The surface this binder covers has three parts: an exposed strand edge, a helix beside it, and a partly hydrophobic patch on a second helix. It belongs to a Suppressor of fused-like domain-containing protein from Gammaproteobacteria, and our sequence may be just one domain. Every structure and outcome here is computed; none is measured in an assay.

The target reads: MQFSKFESSLYFQLAKIMESECSLRASEYETGIRAGYFVVGSDDDPINLVFSFPLKNDDCYFTFTDGDVSEITKEIASIQEFNETKAHLCDGHTVPTKNKYFNDSGWVSHLITIPAIAYEDLPNTLEIDGRTIRLHLVIPLSANEYNVKLKNGYDELLDYFEENQRDIVCFNYA

The starting design, a 65-residue minibinder, reads: MLKDLKPVSSVDINFGKLGVSLAQLKVFLMRLFGDEKDPIDKEVAKEADNDPDYQKGKKEMKKVF

Computed backbone of the complex, before any changes:
Amino acid sequence: MQFSKFESSLYFQLAKIMESECSLRASEYETGIRAGYFVVGSDDDPINLVFSFPLKNDDCYFTFTDGDVSEITKEIASIQEFNETKAHLCDGHTVPTKNKYFNDSGWVSHLITIPAIAYEDLPNTLEIDGRTIRLHLVIPLSANEYNVKLKNGYDELLDYFEENQRDIVCFNYA
Amino acid sequence: MLKDLKPVSSVDINFGKLGVSLAQLKVFLMRLFGDEKDPIDKEVAKEADNDPDYQKGKKEMKKVF
Repeated sequence: MQFSKFESSLYFQLAKIMESECSLRASEYETGIRAGYFVVGSDDDPINLVFSFPLKNDDCYFTFTDGDVSEITKEIASIQEFNETKAHLCDGHTVPTKNKYFNDSGWVSHLITIPAIAYEDLPNTLEIDGRTIRLHLVIPLSANEYNVKLKNGYDELLDYFEENQRDIVCFNYA
Repeated sequence: MLKDLKPVSSVDINFGKLGVSLAQLKVFLMRLFGDEKDPIDKEVAKEADNDPDYQKGKKEMKKVF
């Protein structure tokens, strides 16, 4: 597996923003979608940034997690695949999941949202190899959180996160 | 509905454990692709050229990038 100029530049920009070490694990899936991850936390609190490589659409889906990176990378790749082949996933959208790893931990859906929810200083876009790439934060939703979004809307879900001090990194939070 | 995707290939790189910094990685990528809006940092490039850890890491980076 070898990276293009575009893919190499995207990884570098994400690593630079996070001030991470020069590490990367990535997979290519049967559909040609690629996704990867790298450590952004400390040795005492190892957190991974998991992200998709844009293919035809200029969208990068990412998340911060302490969960199983193999399973979460696959899920992020599946979100990119959906964006490439079914429908664009924009901020405020949700997409259901039947992934057993997620469902067993109480997650039934994903929220697509802005990077600033994770870190205030994260940009919404990157300029990579002549392309403007939109960054999308992915947050798993419990059934209760999904119902808040459905009944009260996106802005109320964000308020709910703040009120409940939702830890978006903790995979076993639900 | 999200597909249950299966991986067909993977890569695992950790040049940081070899002593390669992000600044050195930038120099490597700028030299490799030759398409720069920013000039290469001459002091970082000189340091990297004399750094045995970077020279070892460079061989591994060429396999991936």

The binder's N-terminal loop lies on the patch around target Ser78, and its strand pairs with the target backbone from Cys22 to Glu30. Its first helix rests against target Phe12, and its C-terminus reaches target Phe3. Each step edits the template, meaning the best design so far, and is compared with it.

We begin with F33E. Binder Phe33, on the first helix, rests against target Lys5 and Ser8. Predicted affinity decreases. The glutamate only grazes target Ser9, Phe12 and Gln13, so a charged side chain probably cannot replace the ring's broad packing surface.

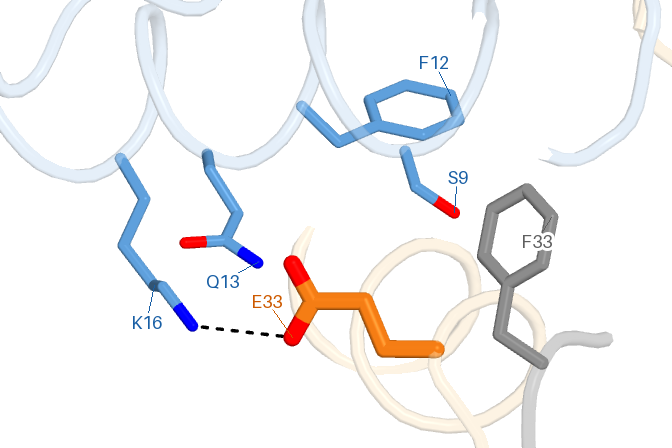
F33E near target Ser9, Phe12, Gln13 and Lys16, with the old binder overlaid on the new pose; close-ups show old side chains in gray, new ones in orange and target residues in blue. The close-ups each come from a single predicted structure, whose polar contacts are dashed; a bond that most other predictions lack is treated as absent in the text.

Next comes D12E+N14D, on the binder's strand. Asp12 forms a salt bridge with target Arg25, while Asn14 brushes target Cys22 and Ser23. Predicted affinity increases, and this becomes the template. Glu12 keeps the bridge, Asp14 settles against target Ser23, and binder Phe15 gains contact with target Tyr11. Acidic side chains plausibly suit the neighborhood of an arginine, though we cannot credit either edit alone.

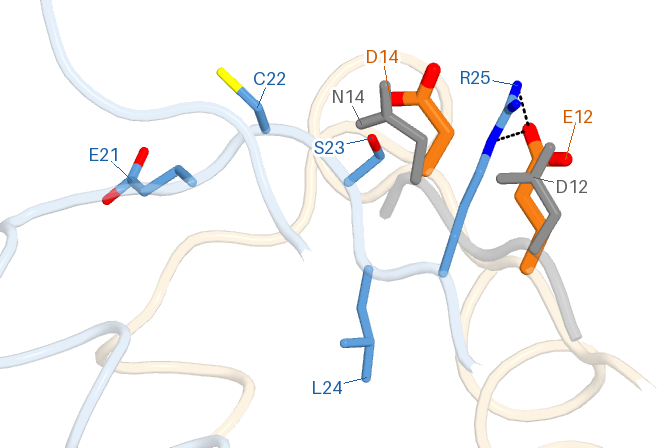
D12E+N14D beside target Cys22, Ser23, Leu24 and Arg25.

Now take L2A+F65V, at the binder's two ends. Leu2 nestles among target Ser78, Ile79, Phe82 and Val95, and Phe65 lies against target Phe3, Ser8 and Tyr11. Predicted affinity decreases sharply. The binder's placement becomes too uncertain to read contacts. Shrinking both hydrophobic side chains may loosen both ends.

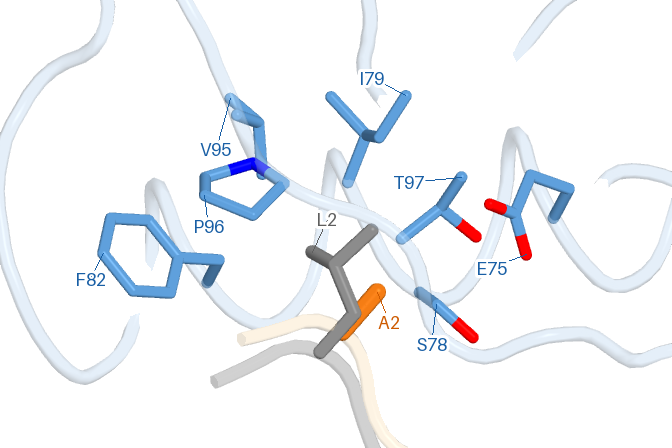
L2A with target Ser78, Ile79, Phe82 and Val95.

In S9F+F33Y, binder Ser9 pairs through its backbone with target Glu28, and Phe33 contacts target Ser4, Lys5 and Ser8. The result is a decrease in predicted affinity. Phe9 keeps the pairing and adds packing against target Met1 and Glu28, but Tyr33 retains only Lys5. That loss may outweigh the gain, although either edit could be responsible.

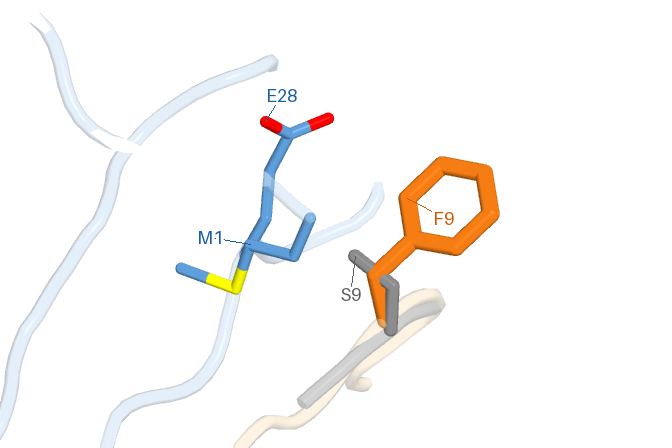
S9F beside target Met1 and Glu28.

M30A+K37L changes a residue in the binder's first helix and one in the following loop. Neither Met30 nor Lys37 touches the target consistently. Predicted affinity increases, so both edits join the template. Ala30 and Leu37 make no lasting contact either. An effect on the binder's own fold is possible, but the contacts do not explain the gain.

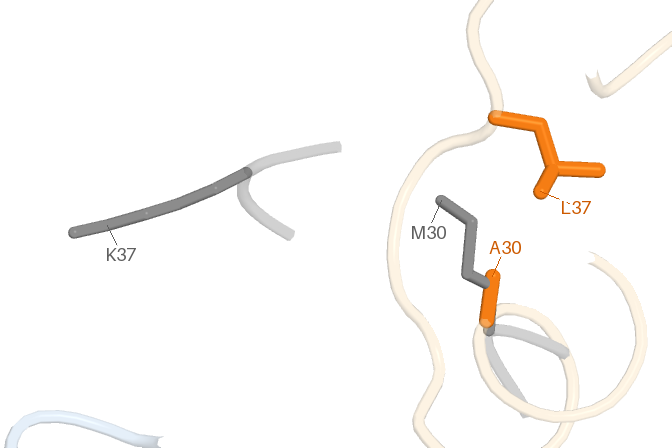
M30A+K37L, with the old binder overlaid on the new pose and no target residue near enough to draw.

With D14Y+L25Y, we replace binder Asp14, which in this template only skims target Cys22 and Ser23, and Leu25, which leans on target Phe12. There is a large decrease in predicted affinity. Tyr14 hardly meets the target. Tyr25 reaches target Tyr11 as well as Phe12, but binder Leu29 loses Phe12 and Phe33 loses target Ser8. One reading is that the bulkier ring displaces the helix, though the edits are not separated.

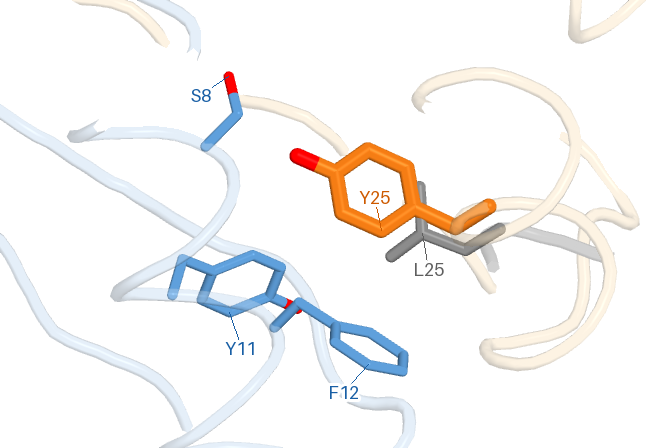
L25Y beside target Ser8, Tyr11 and Phe12.

F65L changes the binder's terminal ring, which spans target Phe3, Ser8 and Tyr11. Predicted affinity decreases steeply. Leucine holds on to Phe3 alone. Because this is a single edit, we can infer that hydrophobicity is not enough here: the site seems to want the reach and flat face of an aromatic ring.

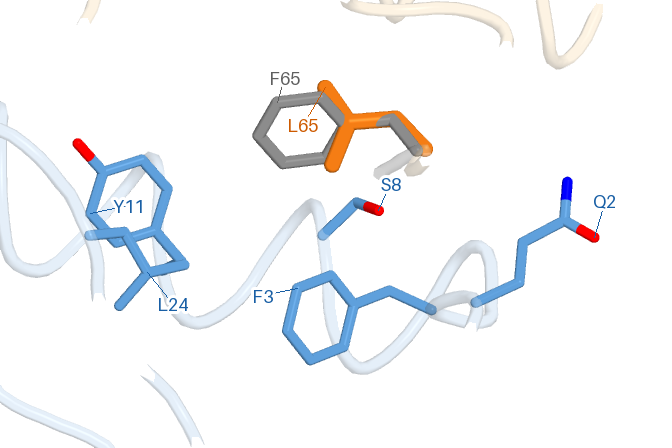
F65L among target Phe3, Ser8, Tyr11 and Leu24.

We turn to L22M+K26H, on the binder's first helix. Leu22 touches target Phe12, Ala15 and Glu21, and Lys26 lies along Phe12. Predicted affinity is essentially unchanged, and the template stays. Met22 keeps Phe12 and Ala15 while trading Glu21 for Ser20, and His26 still meets Phe12. These positions seem to tolerate substitutes that preserve that packing.

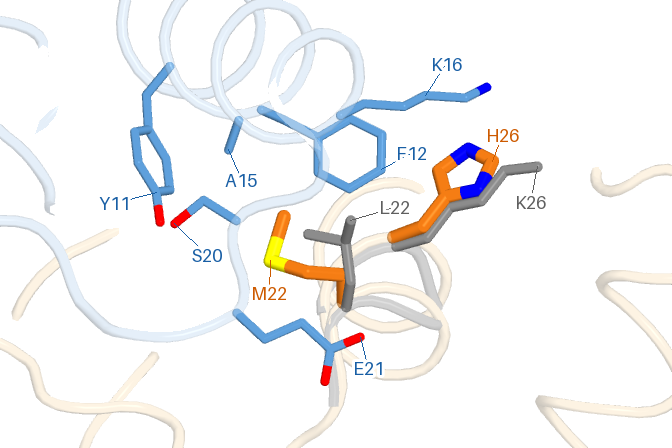
L22M+K26H near target Phe12, Ala15, Ser20 and Glu21.

L5Y alters the binder's N-terminal loop, where Leu5 fits against target Tyr29, Ala77 and Ser78. Here predicted affinity decreases. Tyrosine keeps those partners, reaches target Lys74 and hydrogen-bonds to Glu81. However, its binder neighbors lose backbone hydrogen bonds, Lys3 to target Ser78 and Lys6 to target Glu30. The larger side chain probably gains its contacts by pushing the loop out of position.

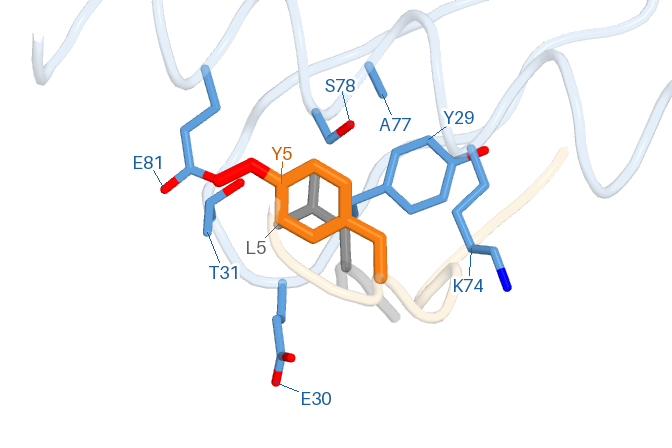
L5Y among target Tyr29, Lys74, Ala77, Ser78 and Glu81.

Consider E12R+L25K. Binder Glu12 has the salt bridge to target Arg25, and Leu25 sits on target Phe12. Predicted affinity decreases by a wide margin. Arg12 now puts positive charge beside positive charge. Lys25 leaves Phe12 for a hydrogen bond to the backbone of target Glu21, and binder Lys26 loses Phe12 too. Repulsion and lost hydrophobic packing could both contribute.

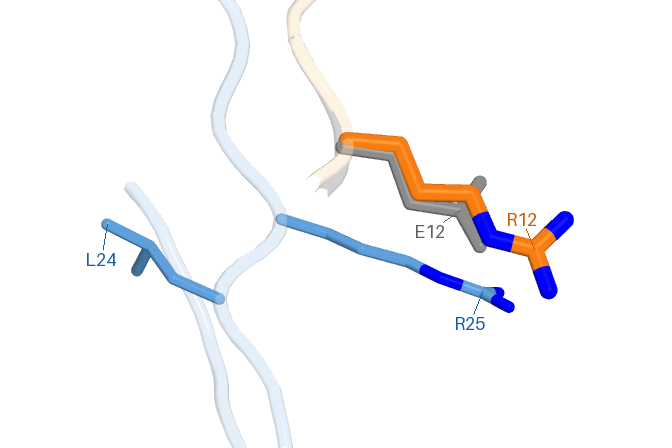
E12R beside target Leu24 and Arg25.

D53N removes a negative charge from the binder's third helix, where Asp53 has no regular contact with the target. An increase in predicted affinity follows, and the edit is carried forward. Asn53 also stays clear of the target, so the interface contacts offer no explanation.

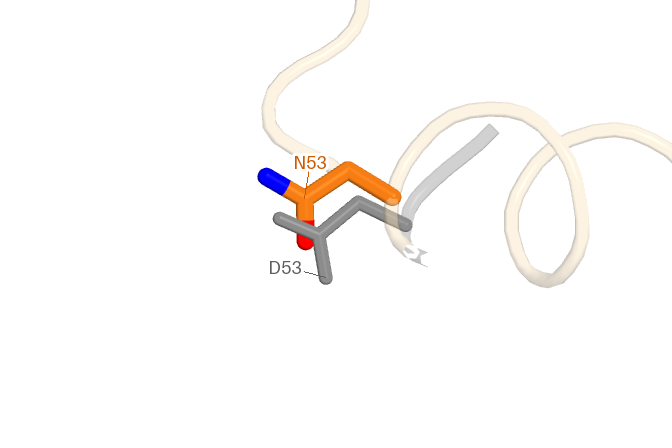
D53N, with no target residue near enough to draw.

In K3V, the binder's Lys3 starts with a salt bridge to target Glu81 and a backbone hydrogen bond to target Ser78. Predicted affinity holds roughly level, and we keep the lysine. Valine loses the bridge but retains the backbone bond, suggesting that this charge pair contributes little.

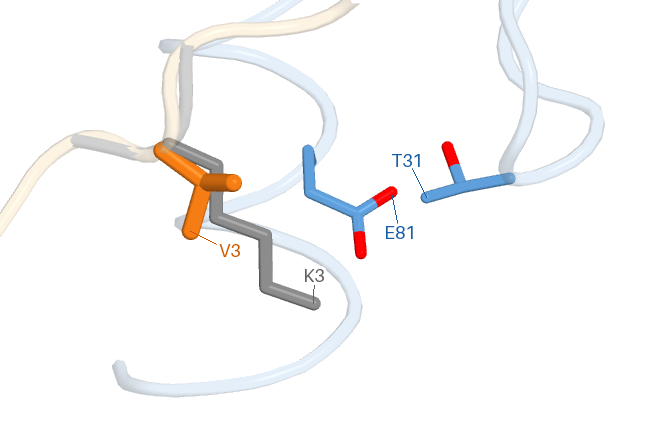
K3V near target Thr31 and Glu81.

K62Q+F65M takes us to the binder's C-terminal end. The backbone of Lys62 hydrogen-bonds to target Gln2, and Phe65 covers target Phe3, Ser8 and Tyr11. Predicted affinity decreases greatly. Gln62 only brushes Gln2, Met65 keeps just Ser8, and binder Val64 stops packing against Phe3. This fits a need for the terminal ring, though the other edit may share the cost.

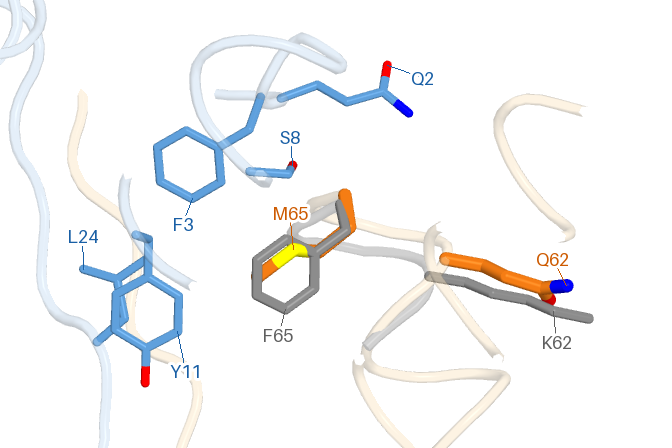
K62Q+F65M near target Gln2, Phe3, Ser8 and Tyr11.

Then we have V11Y+F15M. Binder Val11, in the strand, contacts target Met1 and Phe3, while Phe15, just beyond it, meets target Tyr11. Their backbones pair with target Ala26 and Cys22, respectively. The decrease in predicted affinity is large. Yet both pairings survive, binder Tyr11 adds a hydrogen bond to the backbone of target Met1, and Met15 adds packing on target Cys22 and Ser23. Crowding at position 11 is conceivable, but the contacts do not account for the loss.

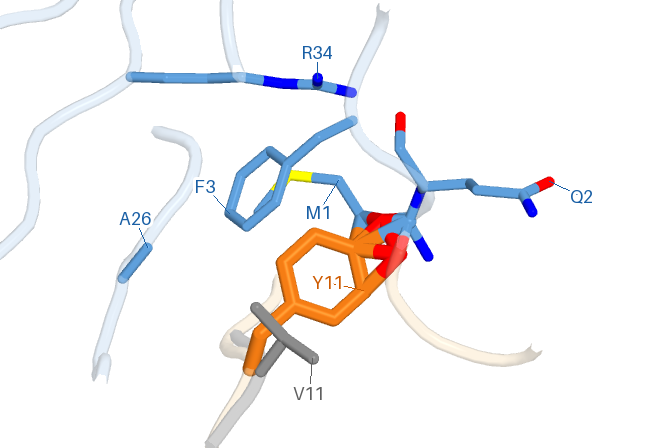
V11Y beside target Met1, Phe3 and Ala26.

L2R+F15I replaces binder Leu2, on the patch of target Ser78, Ile79, Phe82 and Val95, and Phe15, against target Tyr11 and backbone-paired with Cys22. Predicted affinity barely moves, so the template stands. Arg2 gives up the packing and bonds through its backbone to Ser78, while Ile15 only grazes the target. Meanwhile, binder Met1 moves onto target Glu75, Ile79 and Phe82. The loop appears to shift so that another hydrophobic residue covers the patch.

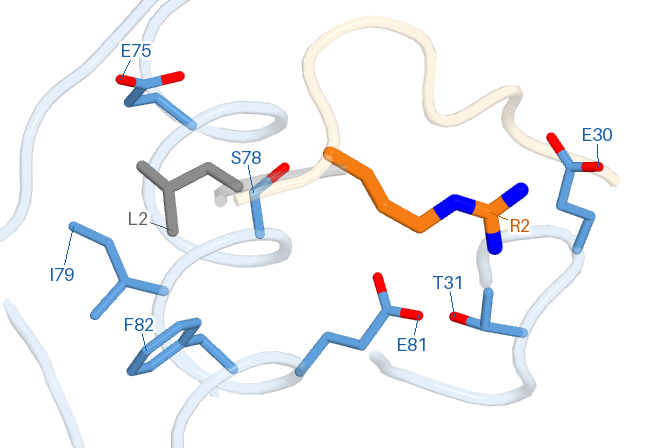
L2R near target Glu75, Ser78, Ile79 and Phe82.

In S21K+F65S, binder Ser21 is a loop residue just skimming target Glu21, and Phe65 again lies across target Phe3, Ser8 and Tyr11. Predicted affinity decreases heavily. Lys21 scarcely reaches target Cys22, Ser65 scarcely reaches Gln2 and Phe3, and binder Lys62 loses its bond to Gln2. Given what F65L does alone, the missing ring is the likelier cause.

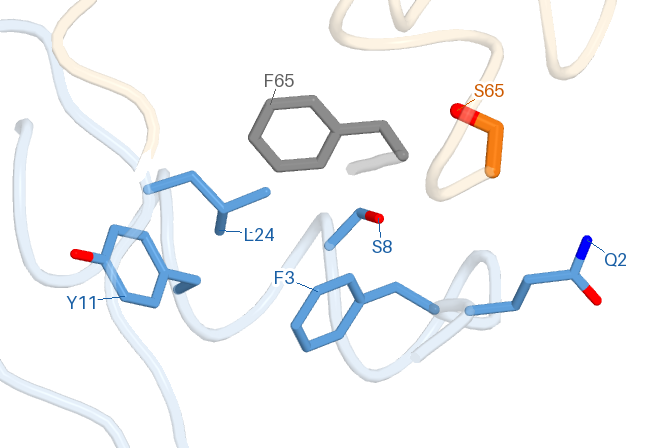
F65S near target Gln2, Phe3, Ser8 and Tyr11.

The best design overall is the template carrying D12E+N14D+M30A+K37L+D53N. Its predicted affinity is far higher than at the start, and its interface is modelled with confidence.

Its sequence is: MLKDLKPVSSVEIDFGKLGVSLAQLKVFLARLFGDELDPIDKEVAKEADNDPNYQKGKKEMKKVF

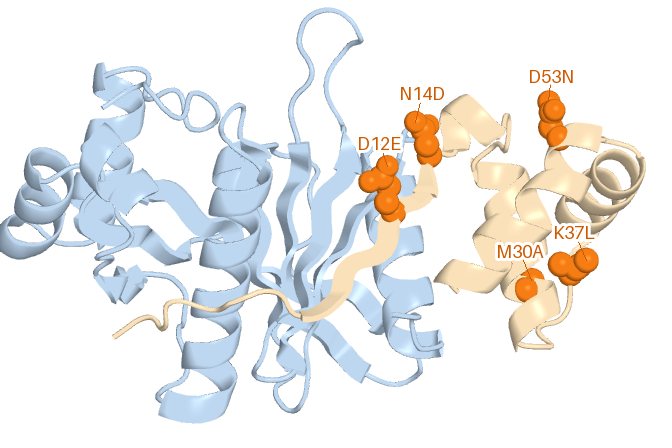
The final complex, with the target in pale blue, the binder in pale orange and side chains that differ from the start as orange spheres.

So what does this target want? The predictions most clearly favor phenylalanine at binder position 65, against target Phe3, Ser8 and Tyr11. They also favor phenylalanine at 33, and leucine at 5, where it leaves the loop's backbone bonds intact. The patch around target Ile79 and Phe82 seems to want hydrophobic cover, from binder Leu2 or a neighbor.

Along the strand, they favor continued backbone pairing and, on the evidence of paired edits, valine at binder position 11 and an acidic residue at 12, facing target Arg25. Binder positions 22, 25, 26 and 29 cover target Phe12, with leucine apparently preferred at 25 and some freedom at 22 and 26. Ala30, Leu37 and Asn53 accompany predicted gains without steady target contact.

The predictions argue against replacing the terminal ring with a nonaromatic side chain, putting glutamate at binder position 33, or facing target Arg25 with positive charge. They also caution against adding bulk at binder positions 5, 11 and 25, where designs gain contacts and still lose predicted affinity.